Scientist: The target is a glutaredoxin domain-containing protein from Tegunavirus.

Target sequence: MIKVYGIPEEIHRCHACRTVKKLLDDVGASYEFIPVINKHGNDIIFDRELIKKLASLIGSKTLALSYPIVTFKNSPLNDLAALRSLLISLGHDSDLIEE

Starting minibinder: GESDYYDKSKKRHEKAIEIMVENKEEYKALIKKAKGKSSEEAIKLLKDFVKNLSKDAREVFEESFEEDNQGIISFLAEVKFGSDELMNYLDEQQ

A model of the two together, with the target as the first chain:
Amino acid sequence: MIKVYGIPEEIHRCHACRTVKKLLDDVGASYEFIPVINKHGNDIIFDRELIKKLASLIGSKTLALSYPIVTFKNSPLNDLAALRSLLISLGHDSDLIEE
Amino acid sequence: GESDYYDKSKKRHEKAIEIMVENKEEYKALIKKAKGKSSEEAIKLLKDFVKNLSKDAREVFEESFEEDNQGIISFLAEVKFGSDELMNYLDEQQ
């Protein structure tokens, strides 16, 4: 239900992706991680159609997107305050959410 | 704290996009040069583009490329898949 679109750490480091995943893991929230890239040999393979869909979803005019992109029921959560508010509304412990 | 990186990363990325728009002719030339190139070759061309920016603009991109590590992947997607829609957008930023 919560979806995190991002860069898998085994392919390329993404500090922001890691911090969002850590927040969700720490509070025990359920989420799906959806990679926008994969690796084939030495080359990075982009999920072009997914990236185009994400660009449209967040209103970006470019395909150079800021990962992670976090959604709930296909609606983007544009900042940390929106994500924390959602987690509280789902019944997660507010003390854990602020750490 | 650690979770602040989500918001900071987005703000830094927005600044990098603004710099790209301010340097649109050089960026459009980069896309044309990178057409058909491997990811490795496109990364080198992207890094050359950044290297030729002003000091302040270069520092914005280098923070994005180093601290978050996502910036080079993010812009590589645009460089590899740059579209007529992007070119129209950049032209409209007169």

All structures and outcomes here are model predictions, untested by experiment.

The first round changes the binder's H to I at position 13 and E to S at position 67. H13, in helix 1, lies against target A64, L65 and S66 and hydrogen-bonds to A64's backbone; E67, in helix 4, grazes target H15. Is predicted binding up, down or flat?

Colleague: Down. I13 only brushes A64, S67 still grazes H15, and binder K10 and D68 lose hydrogen bonds. Isoleucine cannot replace histidine's bond, which may matter, though either change could be responsible.

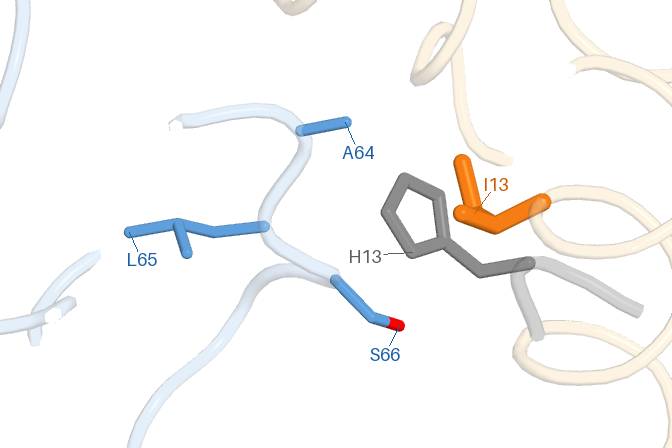
H to I at position 13 near target A64, L65 and S66, with the old side chain gray, the new orange and the target blue. Each close-up shows one of several predicted models, with close polar atoms joined by dashes; only those that persist from model to model count as bonds in the text.

Scientist: Next come D to E at position 7 and K to E at position 8, in helix 1. D7 touches target L80 and bonds to its backbone; K8 has no stable partner. Does modelled binding rise?

Colleague: No, it falls. E7 keeps the bond but not the packing, E8 has no partner either, and binder Y6 loses its bond to target L77. Extra length or extra negative charge might be to blame.

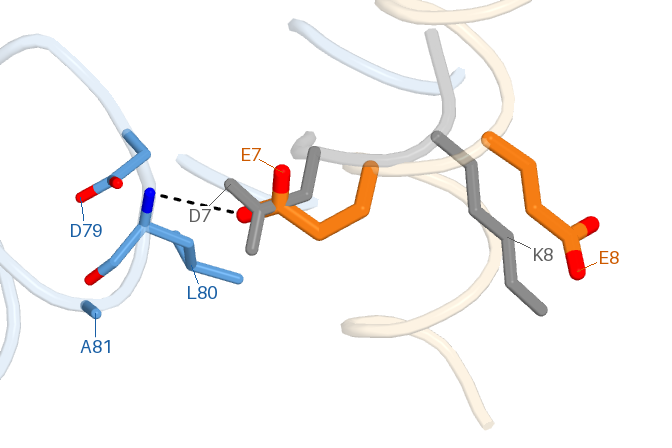
D to E at position 7 and K to E at position 8, near target D79, L80 and A81.

Scientist: S9, in helix 1, skims target A16, S66 and Y67. Does S to F at position 9 tighten or loosen the modelled complex?

Colleague: It loosens it greatly. F9 only skims S66, and binder Y6 again loses its bond to L77. There is probably too little room for a ring.

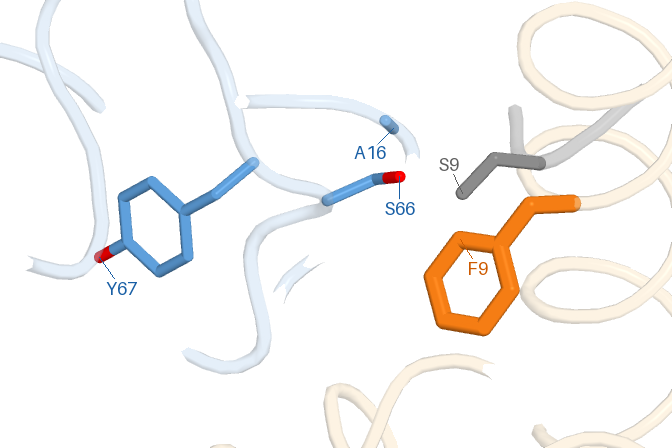
S to F at position 9, near target A16, S66 and Y67.

Scientist: Take H to T at position 13 with E to D at position 78. H13 holds target A64 through S66; E78, in helix 5, rests on target T62, L63 and A64 and bonds to L63's backbone. Which way does the prediction go?

Colleague: Far down, with no reliable placement of the binder. Shortening two side chains on the same target loop may weaken the grip, but there are no contacts to judge by.

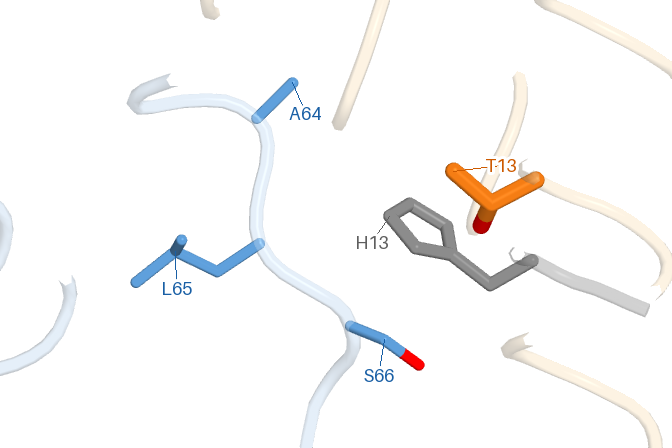
H to T at position 13, near target A64, L65 and S66.

Scientist: S74, in helix 5, hydrogen-bonds to target L65's backbone. Does S to W at position 74 raise predicted binding?

Colleague: No, it falls. W74 leans on target A64 but gives up the bond, and binder I73 and F75 lose packing. A small hydroxyl seems to suit this spot better.

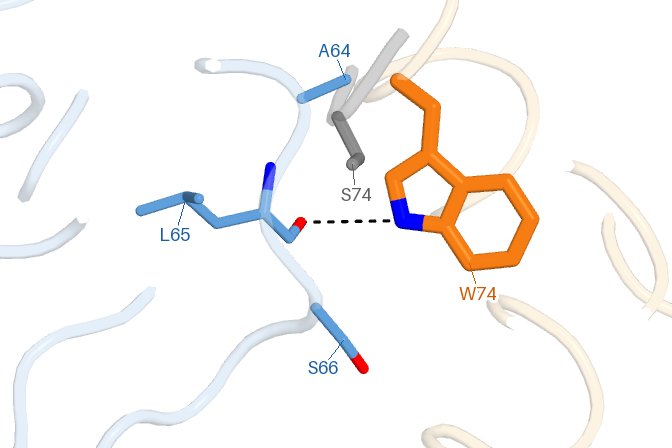
S to W at position 74, near target A64, L65 and S66.

Scientist: Y6, in helix 1, nestles among target V20, P68, V70, D79 and L80 and bonds to L77's backbone. Does Y to W at position 6 tighten or loosen the modelled complex?

Colleague: It tightens it, giving a new running best. W6 keeps that packing, reaches target L83 and bonds to P68's backbone instead. Binder K10 shifts its bonding to target N78. The larger ring likely fills this mostly hydrophobic pocket better.

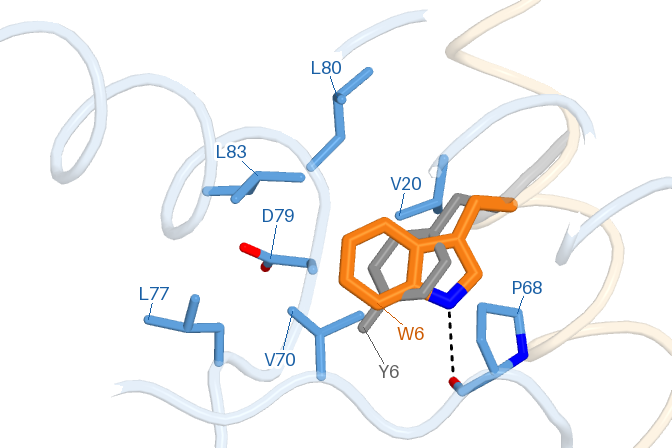
Y to W at position 6, among target V20, P68, V70, L77, L80 and L83.

Scientist: Now add D to Y at position 68 and S to F at position 74. D68, in helix 4, shares a backbone bond with target H15; S74 bonds to target L65. Is predicted binding up, down or flat?

Colleague: Down. Y68 packs against H15 and F74 against target A64, but both bonds go. Trading hydrogen bonds for bulk may be the cost, echoing tryptophan at 74, though these changes cannot be separated.

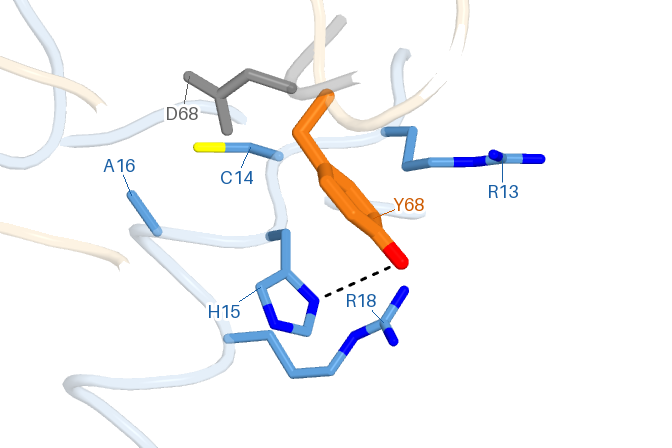
D to Y at position 68, near target R13, C14, H15, A16 and R18.

Scientist: E78 lies along target T62 through A64, bonding to the backbones of L63 and A64. Does modelled binding rise with E to Q at position 78?

Colleague: Yes, and this becomes the running best. Q78 touches only A64, while binder Y5, S74 and F81 gain packing. The contacts offer no clear explanation; a neutral amide may be easier to bury than a charge.

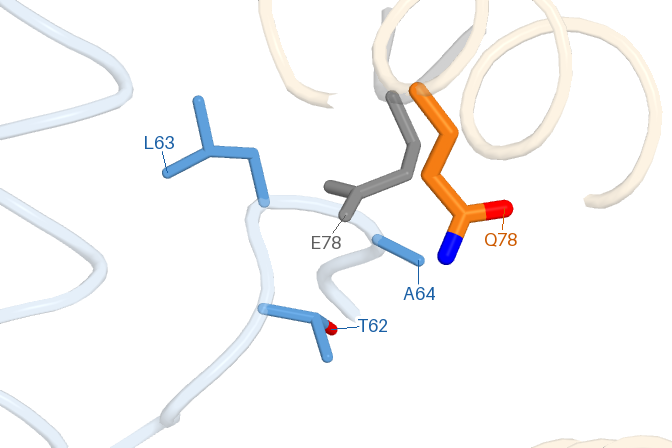
E to Q at position 78, near target T62, L63 and A64.

Scientist: D4, in the opening loop, brushes target L80. Does D to N at position 4 tighten or loosen the modelled complex?

Colleague: Neither, so it is not kept. N4 brushes L80 too, and charge seems unimportant here.

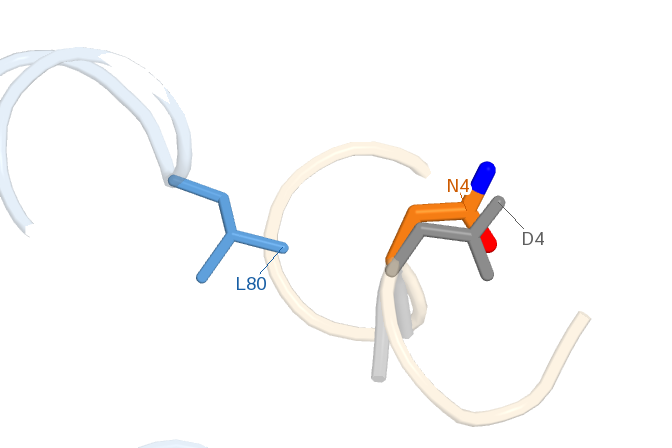
D to N at position 4, near target L80.

Scientist: L86, in helix 6, just reaches target T62. Where does L to V at position 86 send predicted binding?

Colleague: Far down. V86 packs against target L63 and A64, with a backbone bond to L63, while binder E85 leaves L63 for target R48. New contacts don't explain the drop; valine, a poorer helix former, may disturb helix 6.

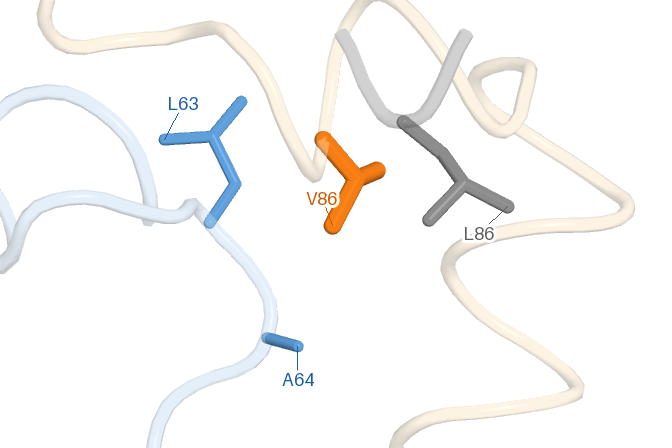
L to V at position 86 near target L63 and A64, with the old binder overlaid on the new pose.

Scientist: E2, in the opening loop, touches and hydrogen-bonds to target H15. Does E to Q at position 2 raise predicted binding?

Colleague: No, it stays flat and is not kept. Q2 leaves H15 and grazes target T19, so that bond appears dispensable.

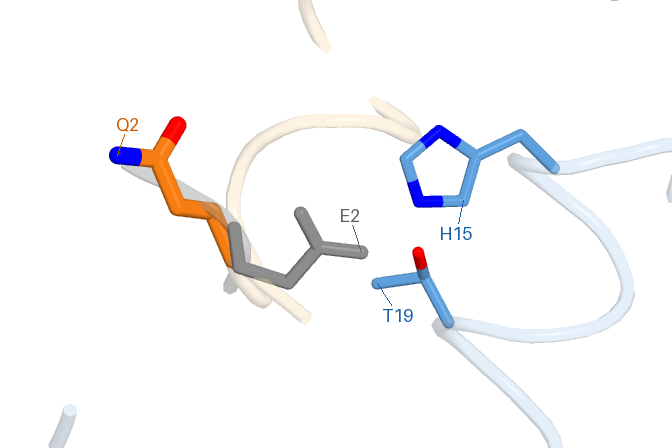
E to Q at position 2, near target H15 and T19.

Scientist: S9 now skims target A16 and S66. Does S to D at position 9 tighten or loosen the modelled complex?

Colleague: Neither, and serine stays. D9 rests on A16 and binder D68 gains a salt bridge to target R18, but binder E2 and Y5 lose packing. Unlike phenylalanine, aspartate is apparently small enough.

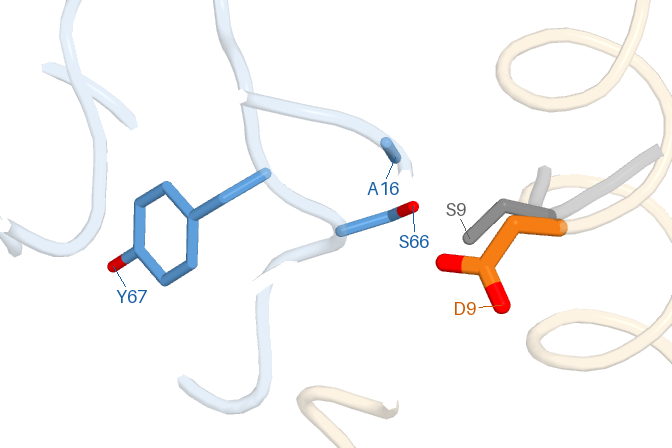
S to D at position 9, near target A16, S66 and Y67.

Scientist: Consider Y to P at position 5 with N to G at position 69. Y5, in helix 1, covers target H15, A16 and T19; N69, in a loop, touches target H12 and R13. Is predicted binding up, down or flat?

Colleague: Up, and both enter the running best. P5 keeps H15 and T19, and G69's backbone bonds to H12. Binder W6 reaches A16, while binder E66 and E67 bond to R13 and H15. Proline may suit the helix's start and glycine the turn, but neither can be credited alone.

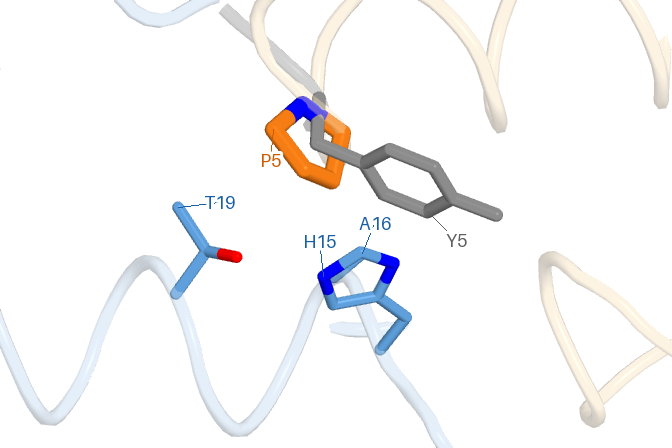
Y to P at position 5, near target H15, A16 and T19.

Scientist: D68 has its backbone bond with target H15. Does D to N at position 68 raise modelled binding?

Colleague: No, it falls. N68 merely skims target R13 through A16, and binder E67 loses its bond to H15. Asparagine, like tyrosine, lacks the negative charge that may suit this basic patch.

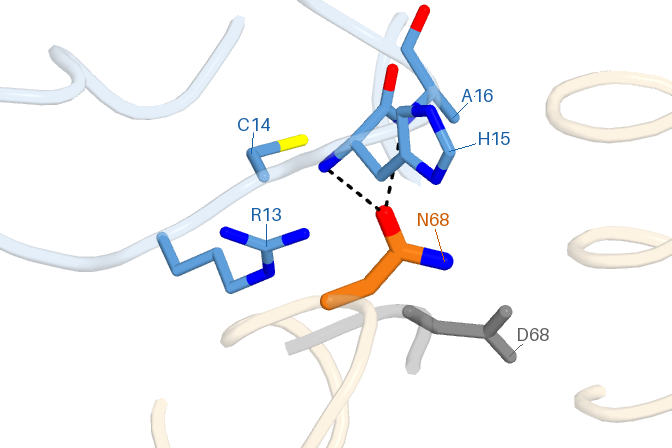
D to N at position 68, near target R13, C14, H15 and A16.

Scientist: K80, in helix 5, lies against target F46. Does K to R at position 80 tighten or loosen the modelled complex?

Colleague: Neither, so lysine stays. R80 keeps F46 and adds a bond to target I44's backbone, which is perhaps too exposed to help.

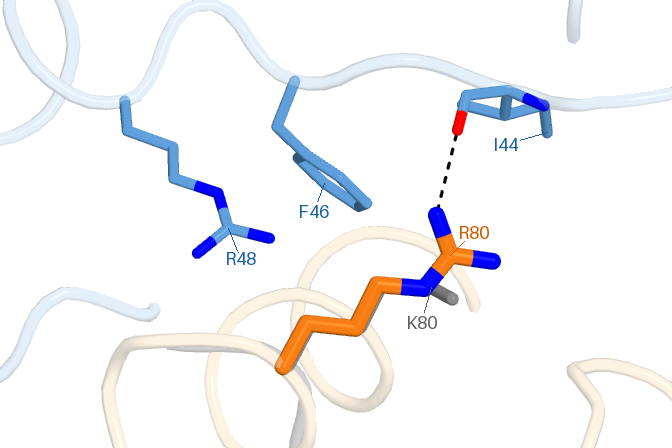
K to R at position 80, near target I44, F46 and R48.

Scientist: F81, in the loop after helix 5, sits among target F46, R48, I51 and L63. Which way does F to W at position 81 move the prediction?

Colleague: Far down. W81 keeps F46 and R48, with a backbone bond to R48, but loses I51 and L63. The bigger ring probably cannot seat as deeply.

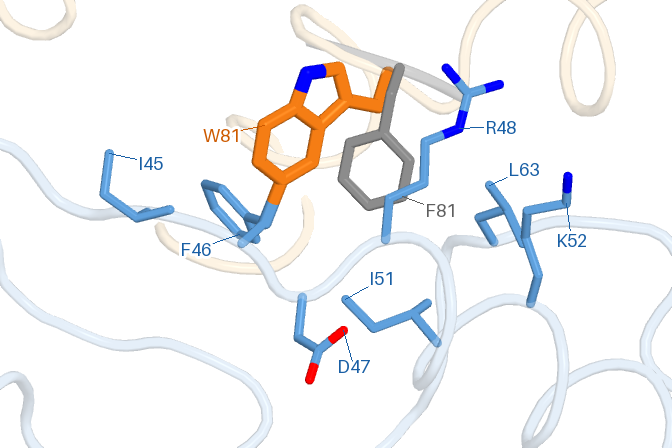
F to W at position 81, near target F46, R48, I51 and L63.

Scientist: E85, in helix 6, rests on target L63. Does predicted binding rise with E to A at position 85?

Colleague: No, it falls. A85 makes no lasting contact and is presumably too short to cover the leucine.

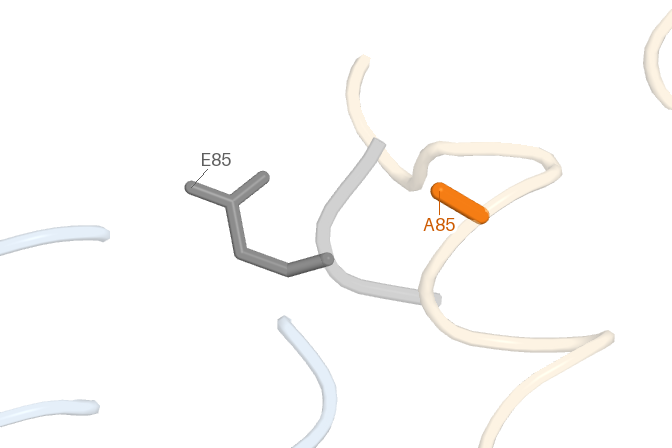
E to A at position 85, with the old binder overlaid on the new pose and no target residue near enough to draw.

Scientist: From the same E85 on target L63, does E to R at position 85 tighten or loosen the modelled complex?

Colleague: Neither, and glutamate stays. R85 also rests on L63, suggesting that reach matters more than charge.

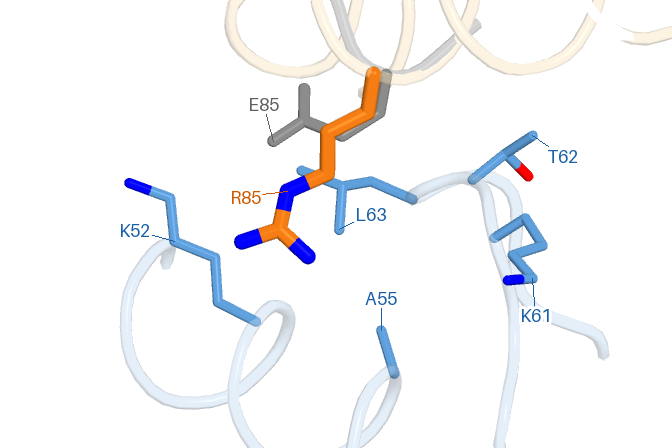
E to R at position 85, near target K52, K61, T62 and L63.

Scientist: Pair F to A at position 81 with E to Q at position 85. F81 touches target F46, R48, I51 and L63, and E85 touches L63. Is predicted binding up, down or flat?

Colleague: Down. A81 keeps only R48, and Q85 just grazes R48, L63 and target K61. Lost hydrophobic packing is a plausible cause, though either change could contribute.

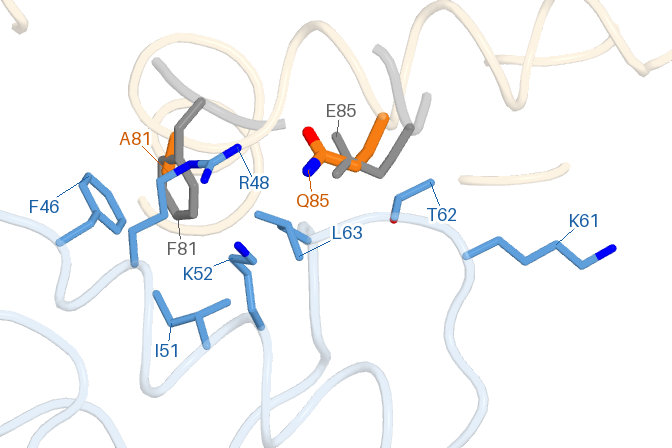
F to A at position 81 and E to Q at position 85, near target F46, R48, I51 and L63.

Scientist: Which design is best overall?

Colleague: The one combining Y to W at position 6, E to Q at position 78, Y to P at position 5 and N to G at position 69. It is predicted to bind far better than the start, with a confidently modelled interface.

Final sequence: GESDPWDKSKKRHEKAIEIMVENKEEYKALIKKAKGKSSEEAIKLLKDFVKNLSKDAREVFEESFEEDGQGIISFLAQVKFGSDELMNYLDEQQ

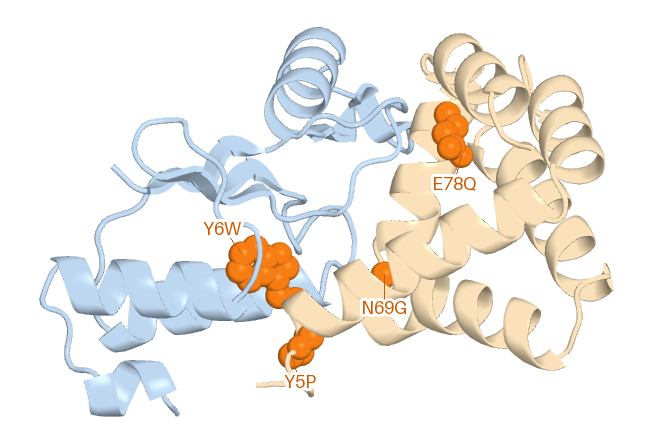
The final complex, with the target pale blue, the binder pale orange and the changed side chains as orange spheres.

Scientist: What does this target want from a binder?

Colleague: The predictions favor hydrophobic anchors of fitting size: tryptophan at binder position 6, in the pocket of target V20, P68, V70, L80 and L83, and phenylalanine at 81, against target F46, I51 and L63. Binder I73, L76 and A77 also cover F46, though they were never varied.

Along target L63 through S66, they favor serine at 74 and neutral glutamine at 78, probably histidine at 13, and a side chain at 85 long enough to reach L63. Near target H12 through T19, they favor aspartate at 68, with proline at 5 and glycine at 69 as a pair.

They argue against large rings at 9 and 74, tryptophan at 81, alanine at 85 and valine at 86. Conservative swaps at 2, 4 and 80 make little predicted difference, and an added contact alone is no promise of tighter modelled binding.